# Substitutions in an antibody Fv directed at a thioredoxin family protein

Target, a thioredoxin family protein from Microbacteriaceae: MRVEILHIEDCANWEEAALRVRTALAVTGHEDATIIITTLRTQEDAARVAFAGSPTITVDGQDLFPTDGGTTDLACRIYFTPSGLAGLPTVGQLTEAIGHRRIGGARVGGATS

Starting Fv: VH: QVQLQESGPGLVKPSETLSLTCTVSGFSVSSWSWHWVRQAPGKGLEWLGVIKKQGRTYYNTPFTSRLTISVDTSKNQFSLKLSSVTAADTAVYYCARRDSHAFQHWGQGTLVTVSS VL: EIVLTQSPDFQSVTPKEKVTITCRASQSVFDLLHWYQQKPDQSPKLLIKHIDELESGIPSRFSGSGSGTDFTLTINSLEAEDAATYYCQQSFGKVLTFGQGTKLEIK

The two are predicted to dock like this:
């Protein structure tokens, strides 16, 4: 599992995003997952990845909180959270999103009878 | 392509203010974040602080009361002022720029000696 | 403040031997750990960024590894020109810090 935090210099939330992602990975049993911090400087940079505003959090190259359209605009991202609009998802939201990707998690190809 | 060059007095008296300028070539000073790093003779590298694109500054803890970093967009320069200097402030001073969190661009450095 | 502790402080090394320099962070710096080489009377030069990304123009005998808090710079076959001081540096904290440096000399 490869987790990437895509950010721009102008948006300050990426440090807290990294801390929350680490917590969520630990809670979901993925404390060994690689977390990569990637700075995007140009719209060309943003076009090469699944960026949807800073910070965007991807797991294996896919946005953990998909929107109906990506953007190459170098802008700060807004998330909908239980307590309202925020610049970051909550640890709870991250934990749930990571858990949905890995439901079952084991290499059970059939019954382990 | 980005080039950085430090300039300023090489000798400063104790208790006075050390003042240095970094001239930026090949890039607009207003479009990025700019750093100062120093190195006392025979010692390691010490990060002093940064001025961010929007003008916000962050300083290393020992320097919060003495250090000012500023930008002059008309001259495409950024500057360091360190007040109340002592002999412990004798060092080579570097201006530097980060790309993707790493310091890819450094000036050549200028030695500042604090001596009476 | 995130403290970076390098080991060793000093090493005298025979050419063509493998050299390993370590850097330990007082807390996780994620992949924001970089290595610099500084020769006498020169500015520092970036060797490796983000743990293991070799900077353009740096010989392939240099490599980096590690994660989180424990990082390693390796020189697989030391050349005489590699005599220098090496620094690790972290970019996660608002206050950026360098390791104390590791000086390599040629026997």
């Amino acid at each position: 599992m490869r987790v990437e935090i895509l950010h721009i210099e102008d948006c300050a939330n990426w440090e807290e995003a990294a801390l929350r992602v680490r917590t969520a990975l630990a809670v979901t049993g993925h404390e060994d997952a690689t977390i990569i911090i990637t700075t995007l400087r140009t719209q060309e940079d943003a076009a090469r990845v699944a960026f949807a505003g800073s910070p965007t959090i991807t797991v294996d190259g896919q946005d953990l909180f998909p929107t109906d359209g990506g953007t190459t605009d170098l802008a700060c991202r807004i998330y909908f959270t239980p307590s309202g609009l925020a610049g970051l998802p909550t640890v709870g939201q991250l934990t749930e999103a990571i858990g949905h990707r890995r439901i079952g998690g084991a290499r059970v190809g059939g019954a382990t009878s | 392509q980005v080039q950085l060059q430090e300039s300023g007095p090489g000798l400063v008296k104790p208790s006075e203010t050390l003042s240095l300028t970094c001239t930026v070539s090949g890039f607009s000073v207003s479009s990025w974040s700019w750093h100062w790093v120093r190195q006392a003779p025979g010692k390691g590298l010490e990060w002093l602080g940064v001025i961010k694109k929007q003008g916000r500054t962050y300083y290393n803890t020992p320097f919060t009361s003495r250090l000012t970093i500023s930008v002059d967009t008309s001259k495409n320069q950024f500057s360091l002022k360190l007040s109340s200097v002592t002999a412990a402030d004798t060092a080579v001073y570097y201006c530097a720029r980060r790309d993707s969190h790493a310091f890819q661009h450094w000036g050549q450095g200028t030695l500042v000696t604090v001596s009476s | 403040e995130i403290v970076l502790t390098q080991s060793p402080d000093f090493q005298s090394v025979t050419p063509k031997e493998k050299v390993t320099i370590t850097c330990r962070a007082s807390q996780s710096v994620f992949d924001l750990l970089h290595w610099y080489q500084q020769k006498p009377d020169q500015s520092p030069k970036l060797l490796i960024k983000h743990i293991d990304e070799l900077e353009s123009g740096i010989p392939s005998r240099f490599s980096g590894s590690g994660s989180g808090t424990d990082f390693t710079l390796t020189i697989n076959s030391l050349e005489a020109e590699d005599a220098a001081t090496y620094y690790c540096q972290q970019s996660f904290g608002k206050v950026l810090t360098f390791g104390q440096g590791t000086k390599l000399e040629i026997k």

The site comprises helix residues Trp14, Glu15, Ala18, Leu19 and Arg22, strand residues His7, Ile35, Ile36, Ile37 and Thr39, and loop residues Glu9, Asp10 and Arg41. VL covers its largely hydrophobic helix and strand surface, while VH meets the charged loops. Binder residues are prefixed VH or VL, and unprefixed residues belong to the target. Numbering is sequential along each chain.

All structures and binding outcomes are computational estimates, and none has been measured. Each design is compared with the parent, the best design up to that point.

(1) Against the target, the VL p.Phe92Tyr design is predicted to perform worse than the parent. VL Phe92, in CDR-L3, rests against Trp14, Glu15 and Leu19 on the helix. With tyrosine, the Fv cannot be placed reliably, so its contacts are unknown. The added hydroxyl may be costly to bury on this mostly nonpolar surface.

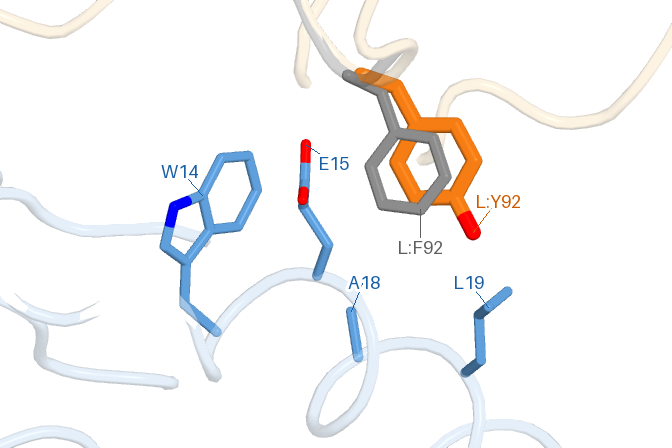
VL p.Phe92Tyr overlaid on the parent's pose, with the old side chain in gray, the new one in orange and target residues Trp14, Glu15, Ala18 and Leu19 in blue. The close-ups each come from a single predicted structure, whose polar contacts are dashed; the text counts only contacts that most of the models share.

(2) When VL p.Asp31Val is introduced into the parent, predicted binding declines. VL Asp31, in CDR-L1, lies against Ile36 and forms a hydrogen bond with the backbone of Ile37. The valine design yields no dependable model of the complex. Although the neighbouring target side chains are hydrophobic, the strand backbone probably needs a polar partner, which valine cannot supply.

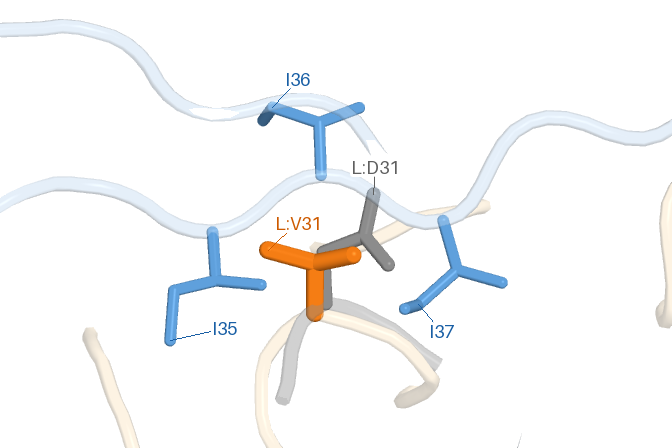
VL p.Asp31Val overlaid on the parent's pose, beside target Ile35, Ile36 and Ile37.

(3) Introducing VL p.Ser91Tyr lowers the computed affinity for the target. VL Ser91, in CDR-L3, only grazes Trp14, and replacing it with tyrosine leaves the binding mode uncertain. A light contact need not imply spare room, and the large ring may crowd Trp14 or the surrounding binder loops.

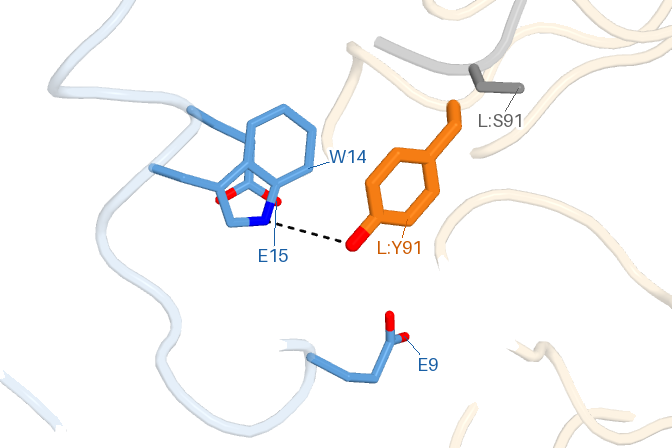
VL p.Ser91Tyr with target Glu9, Trp14 and Glu15.

(4) The VH p.Lys53Ile design is expected to bind less well than the parent. VH Lys53, in CDR-H2, lies along Asp10 and forms a salt bridge with it. No reliable arrangement emerges for isoleucine. A shorter, uncharged side chain cannot pair with the carboxylate, which plausibly makes it a poor match for this acidic loop.

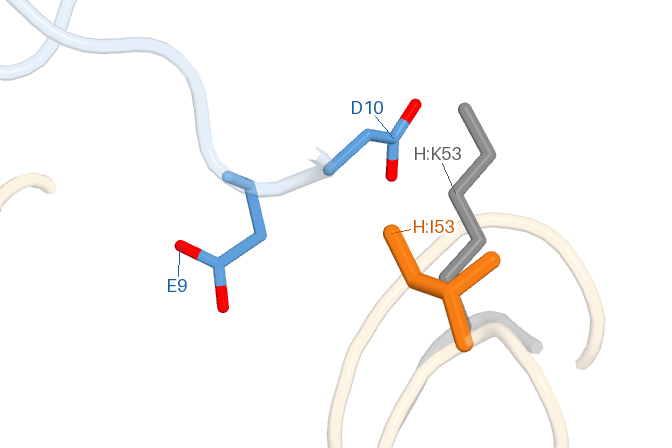
VH p.Lys53Ile with target Glu9 and Asp10.

(5) When VL p.Ser28Trp is introduced, predicted binding improves greatly. VL Ser28, in CDR-L1, scarcely reaches Arg22, whereas tryptophan packs against it. Aromatic rings associate well with both the flat guanidinium group and the aliphatic stem of arginine, so the gain probably comes from engaging a previously underused residue. This design becomes the parent.

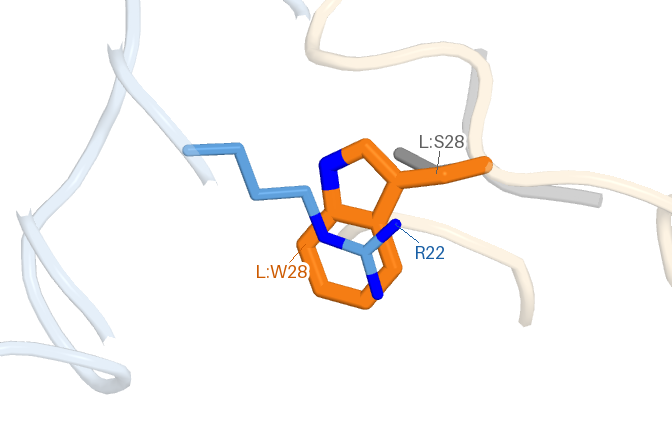
VL p.Ser28Trp with target Arg22.

(6) Introducing VL p.Trp28Asp leaves the modelled affinity about the same. The packing of the indole against Arg22 gives way to a salt bridge with the same residue. Arg22 thus appears to be served comparably by an aromatic face or an opposite charge. With no clear gain from the exchange, the parent keeps VL Trp28.

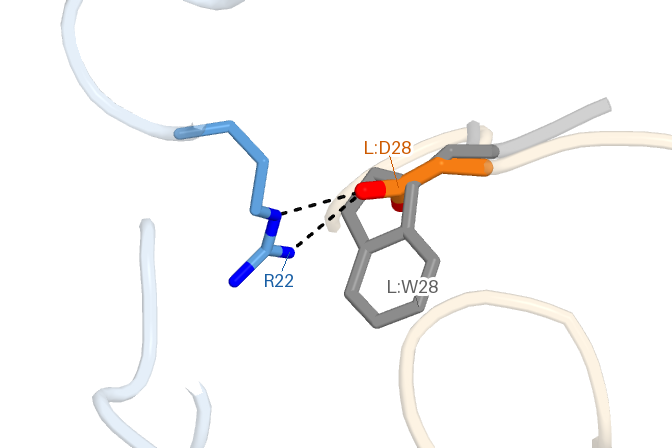
VL p.Trp28Asp with target Arg22.

(7) Against the target, the VL p.Asp31Phe design is predicted to perform far worse than the parent. Aspartate contacts Ile36 and the Ile37 backbone, but the phenylalanine design has no well-defined position on the target. Like valine, phenylalanine lacks a polar group for the backbone hydrogen bond, and its bulk may add a steric penalty.

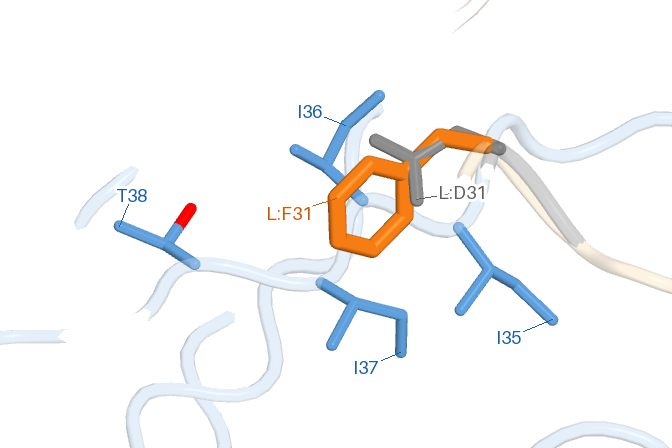
VL p.Asp31Phe overlaid on the parent's pose, beside target Ile35, Ile36, Ile37 and Thr38.

(8) With VL p.Leu32Tyr in the parent, computed binding declines sharply. VL Leu32, in CDR-L1, nestles against Trp14 and Ile37, spanning helix and strand. The tyrosine complex is too uncertain for contacts to be assigned. A space that suits leucine may not admit a longer, rigid ring with a polar tip.

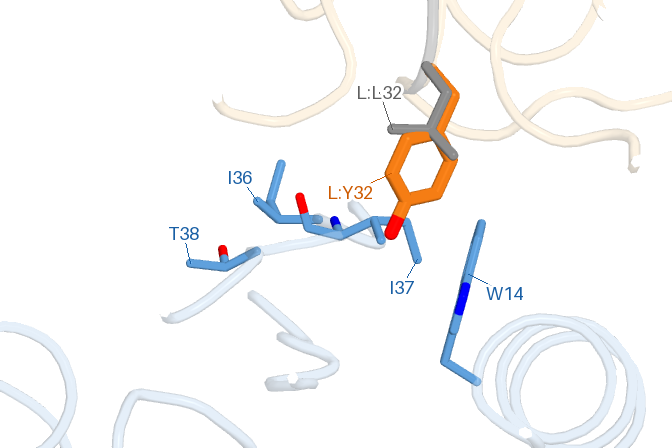
VL p.Leu32Tyr overlaid on the parent's pose, beside target Trp14, Ile36, Ile37 and Thr38.

(9) Introducing VL p.Asp31Asn raises the predicted affinity. Asparagine preserves the contact with Ile36 and the hydrogen bond to the Ile37 backbone, and it also packs against Ile37. VL Phe30 and VL Phe92 now reach Ile37 too, while the salt bridge between VL Lys94 and Glu15 is lost. A neutral amide is probably easier to bury among isoleucines than a carboxylate of similar shape. This design becomes the parent, carrying VL Trp28 and VL Asn31.

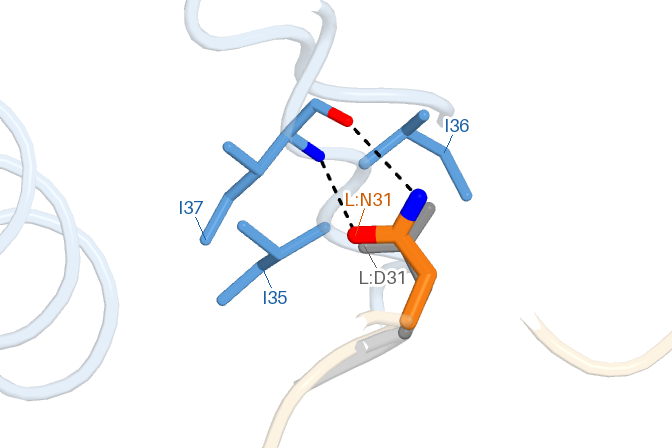
VL p.Asp31Asn with target Ile35, Ile36 and Ile37.

(10) The VL p.Asn31Val design is computed to perform far worse than the parent. Asparagine provides both packing and a hydrogen bond along the strand, whereas valine again gives no trustworthy placement. That valine falls short of both aspartate and asparagine supports the inference that the polar contact with the Ile37 backbone matters.

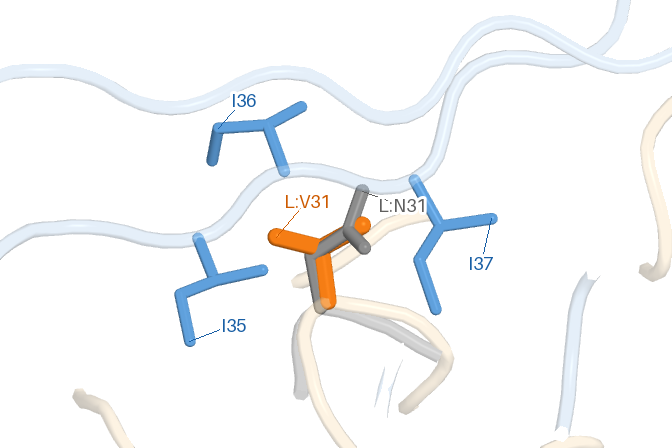
VL p.Asn31Val overlaid on the parent's pose, beside target Ile35, Ile36 and Ile37.

(11) When VL p.Leu32Phe is introduced, predicted binding falls steeply. Leucine fits against Trp14 and Ile37, but no convincing complex is obtained with phenylalanine. Because this ring has no hydroxyl, the problem it shares with tyrosine is more likely size or shape than polarity.

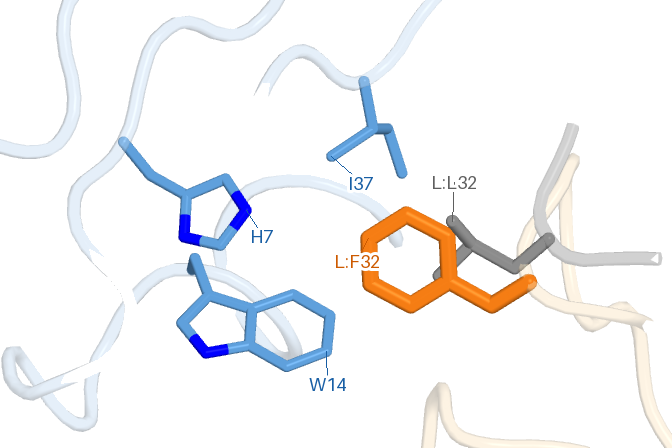
VL p.Leu32Phe with target His7, Trp14 and Ile37.

(12) Introducing VL p.Asn31His lowers the expected affinity. Histidine retains the packing against Ile36 and Ile37 as well as the hydrogen bond to the Ile37 backbone, so the contacts do not explain the decline. The larger imidazole may make the same interactions with less favorable geometry.

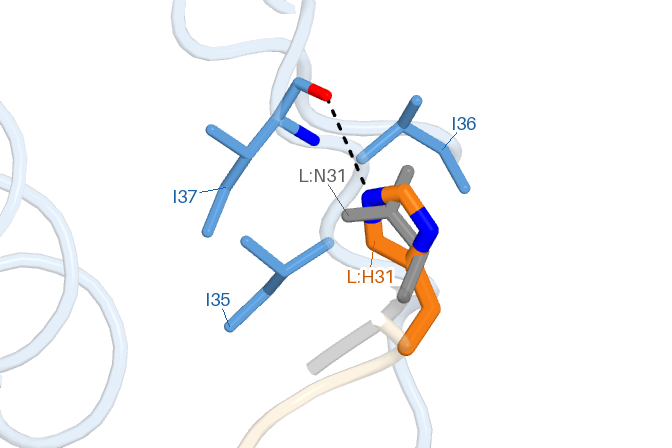
VL p.Asn31His with target Ile35, Ile36 and Ile37.

(13) Against the target, the VH p.Arg98Glu design is predicted to perform better than the parent. VH Arg98, in CDR-H3, makes no persistent target contact, and glutamate places a negative charge near Glu9, which should be unfavorable and does not explain the gain. Elsewhere, the VH Ser31 backbone gains a hydrogen bond to Arg41, VH Lys53 packs against Glu9, and VH Gln54 gains a hydrogen bond to Asp10, while VL Asn31 loses its packing against Ile37. The benefit may therefore be indirect, arising from how the VH loops settle on the target. The substitution is carried forward into the parent.

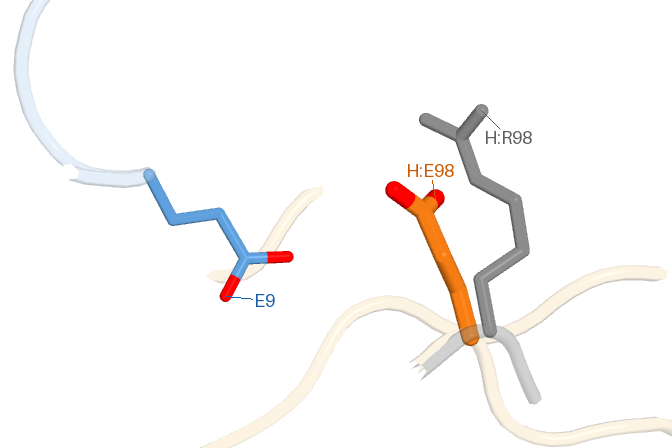
VH p.Arg98Glu with target Glu9.

(14) When VL p.Leu32Val is introduced into the parent, modelled binding declines. Valine still touches Trp14 and Ile37, and VL Asn31 regains its packing against Ile37. However, VL Phe92 loses contact with Ile37, and the hydrogen bond from the VH Ser31 backbone to Arg41 disappears. The shorter side chain may underfill the space and shift the seating of the Fv.

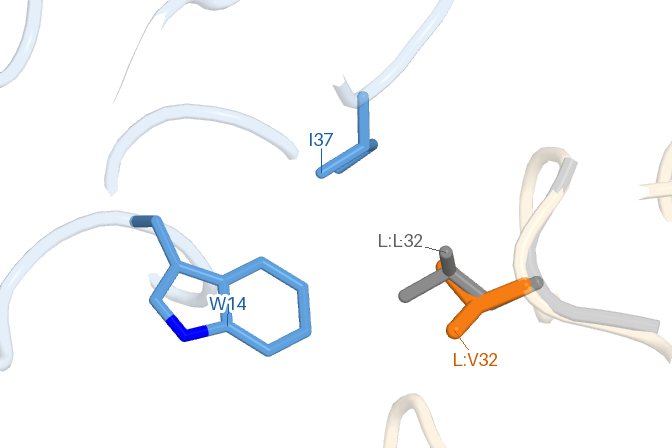
VL p.Leu32Val with target Trp14 and Ile37.

(15) Introducing VL p.Trp28Tyr keeps the predicted affinity roughly level. Tyrosine lies against Arg22 as tryptophan does, suggesting that either ring can serve. The salt bridge between VL Lys94 and Glu15 returns, and VH Gln54 no longer packs against Asp10, with no evident net benefit. VL Trp28 is retained.

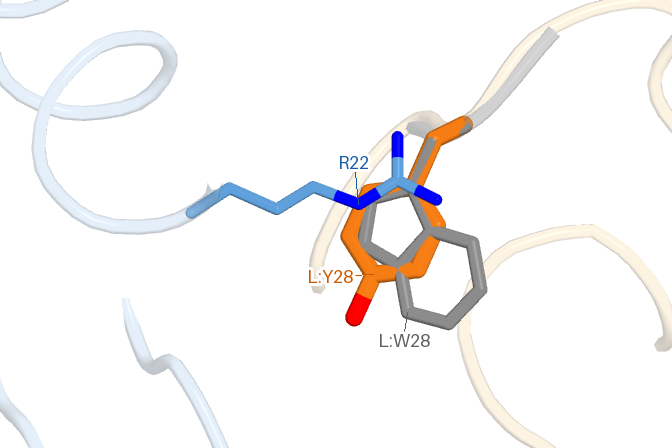
VL p.Trp28Tyr with target Arg22.

(16) The VL p.Asn31Ile design is expected to perform far worse than the parent. Asparagine contacts Ile36 and bonds to the Ile37 backbone, while the isoleucine design cannot be positioned with any certainty. As with valine, a branched, nonpolar side chain presumably leaves the strand backbone without a partner.

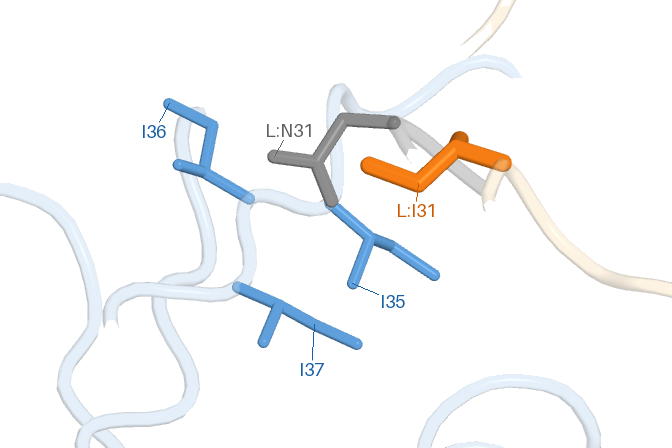
VL p.Asn31Ile with target Ile35, Ile36 and Ile37.

The best design overall is design 13, which combines VL p.Ser28Trp, VL p.Asp31Asn and VH p.Arg98Glu. It is predicted to bind far better than the starting Fv, and its interface is modelled with confidence.

Final Fv: VH: QVQLQESGPGLVKPSETLSLTCTVSGFSVSSWSWHWVRQAPGKGLEWLGVIKKQGRTYYNTPFTSRLTISVDTSKNQFSLKLSSVTAADTAVYYCAREDSHAFQHWGQGTLVTVSS VL: EIVLTQSPDFQSVTPKEKVTITCRASQWVFNLLHWYQQKPDQSPKLLIKHIDELESGIPSRFSGSGSGTDFTLTINSLEAEDAATYYCQQSFGKVLTFGQGTKLEIK

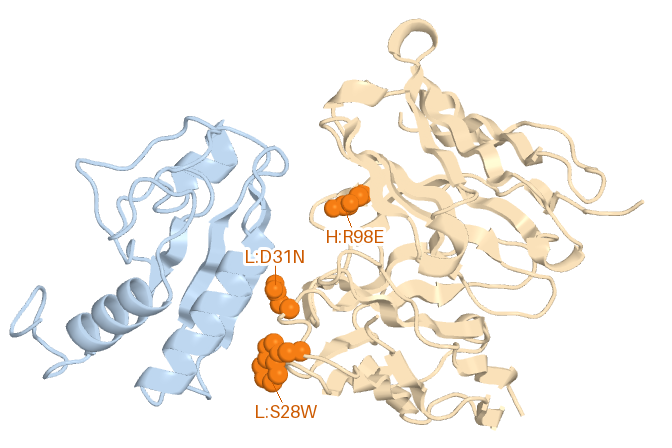
The whole final complex, with the target in pale blue, the Fv in pale orange and the side chains that differ from the start as orange spheres.

On the helix and strand surface, the predictions favor closely fitted hydrophobic side chains. VL Phe30 covers Ala18, Leu19, Arg22, Ile35 and Ile37, VL Leu32 spans Trp14 and Ile37, and VL Phe92 meets Trp14, Glu15, Leu19 and Ile37. Beside them, VL position 31 is best served by a compact, neutral side chain that can hydrogen-bond to the Ile37 backbone, with asparagine ahead of aspartate and histidine. VL position 28 is more permissive, as tryptophan, tyrosine and aspartate all engage Arg22 to similar predicted effect.

At the charged loops, the predictions favor polar partners, including lysine at VH position 53 to pair with Asp10. They also prefer glutamate to arginine at VH position 98, apparently for indirect reasons. In the final model, VH Ser31 and VH Trp32 meet Arg41, VH Ser33 bonds to Glu9, VH Gln54 bonds to Asp10 and the Glu9 backbone, and VH His101 bonds to His7 and Thr39 while touching Trp14. These supporting residues, like VL Phe30, are not varied, so their importance is inferred from contacts alone.

The predictions disfavor nonpolar residues at VL position 31, aromatic rings or the shorter valine at VL position 32, tyrosine at VL positions 91 and 92, and isoleucine at VH position 53.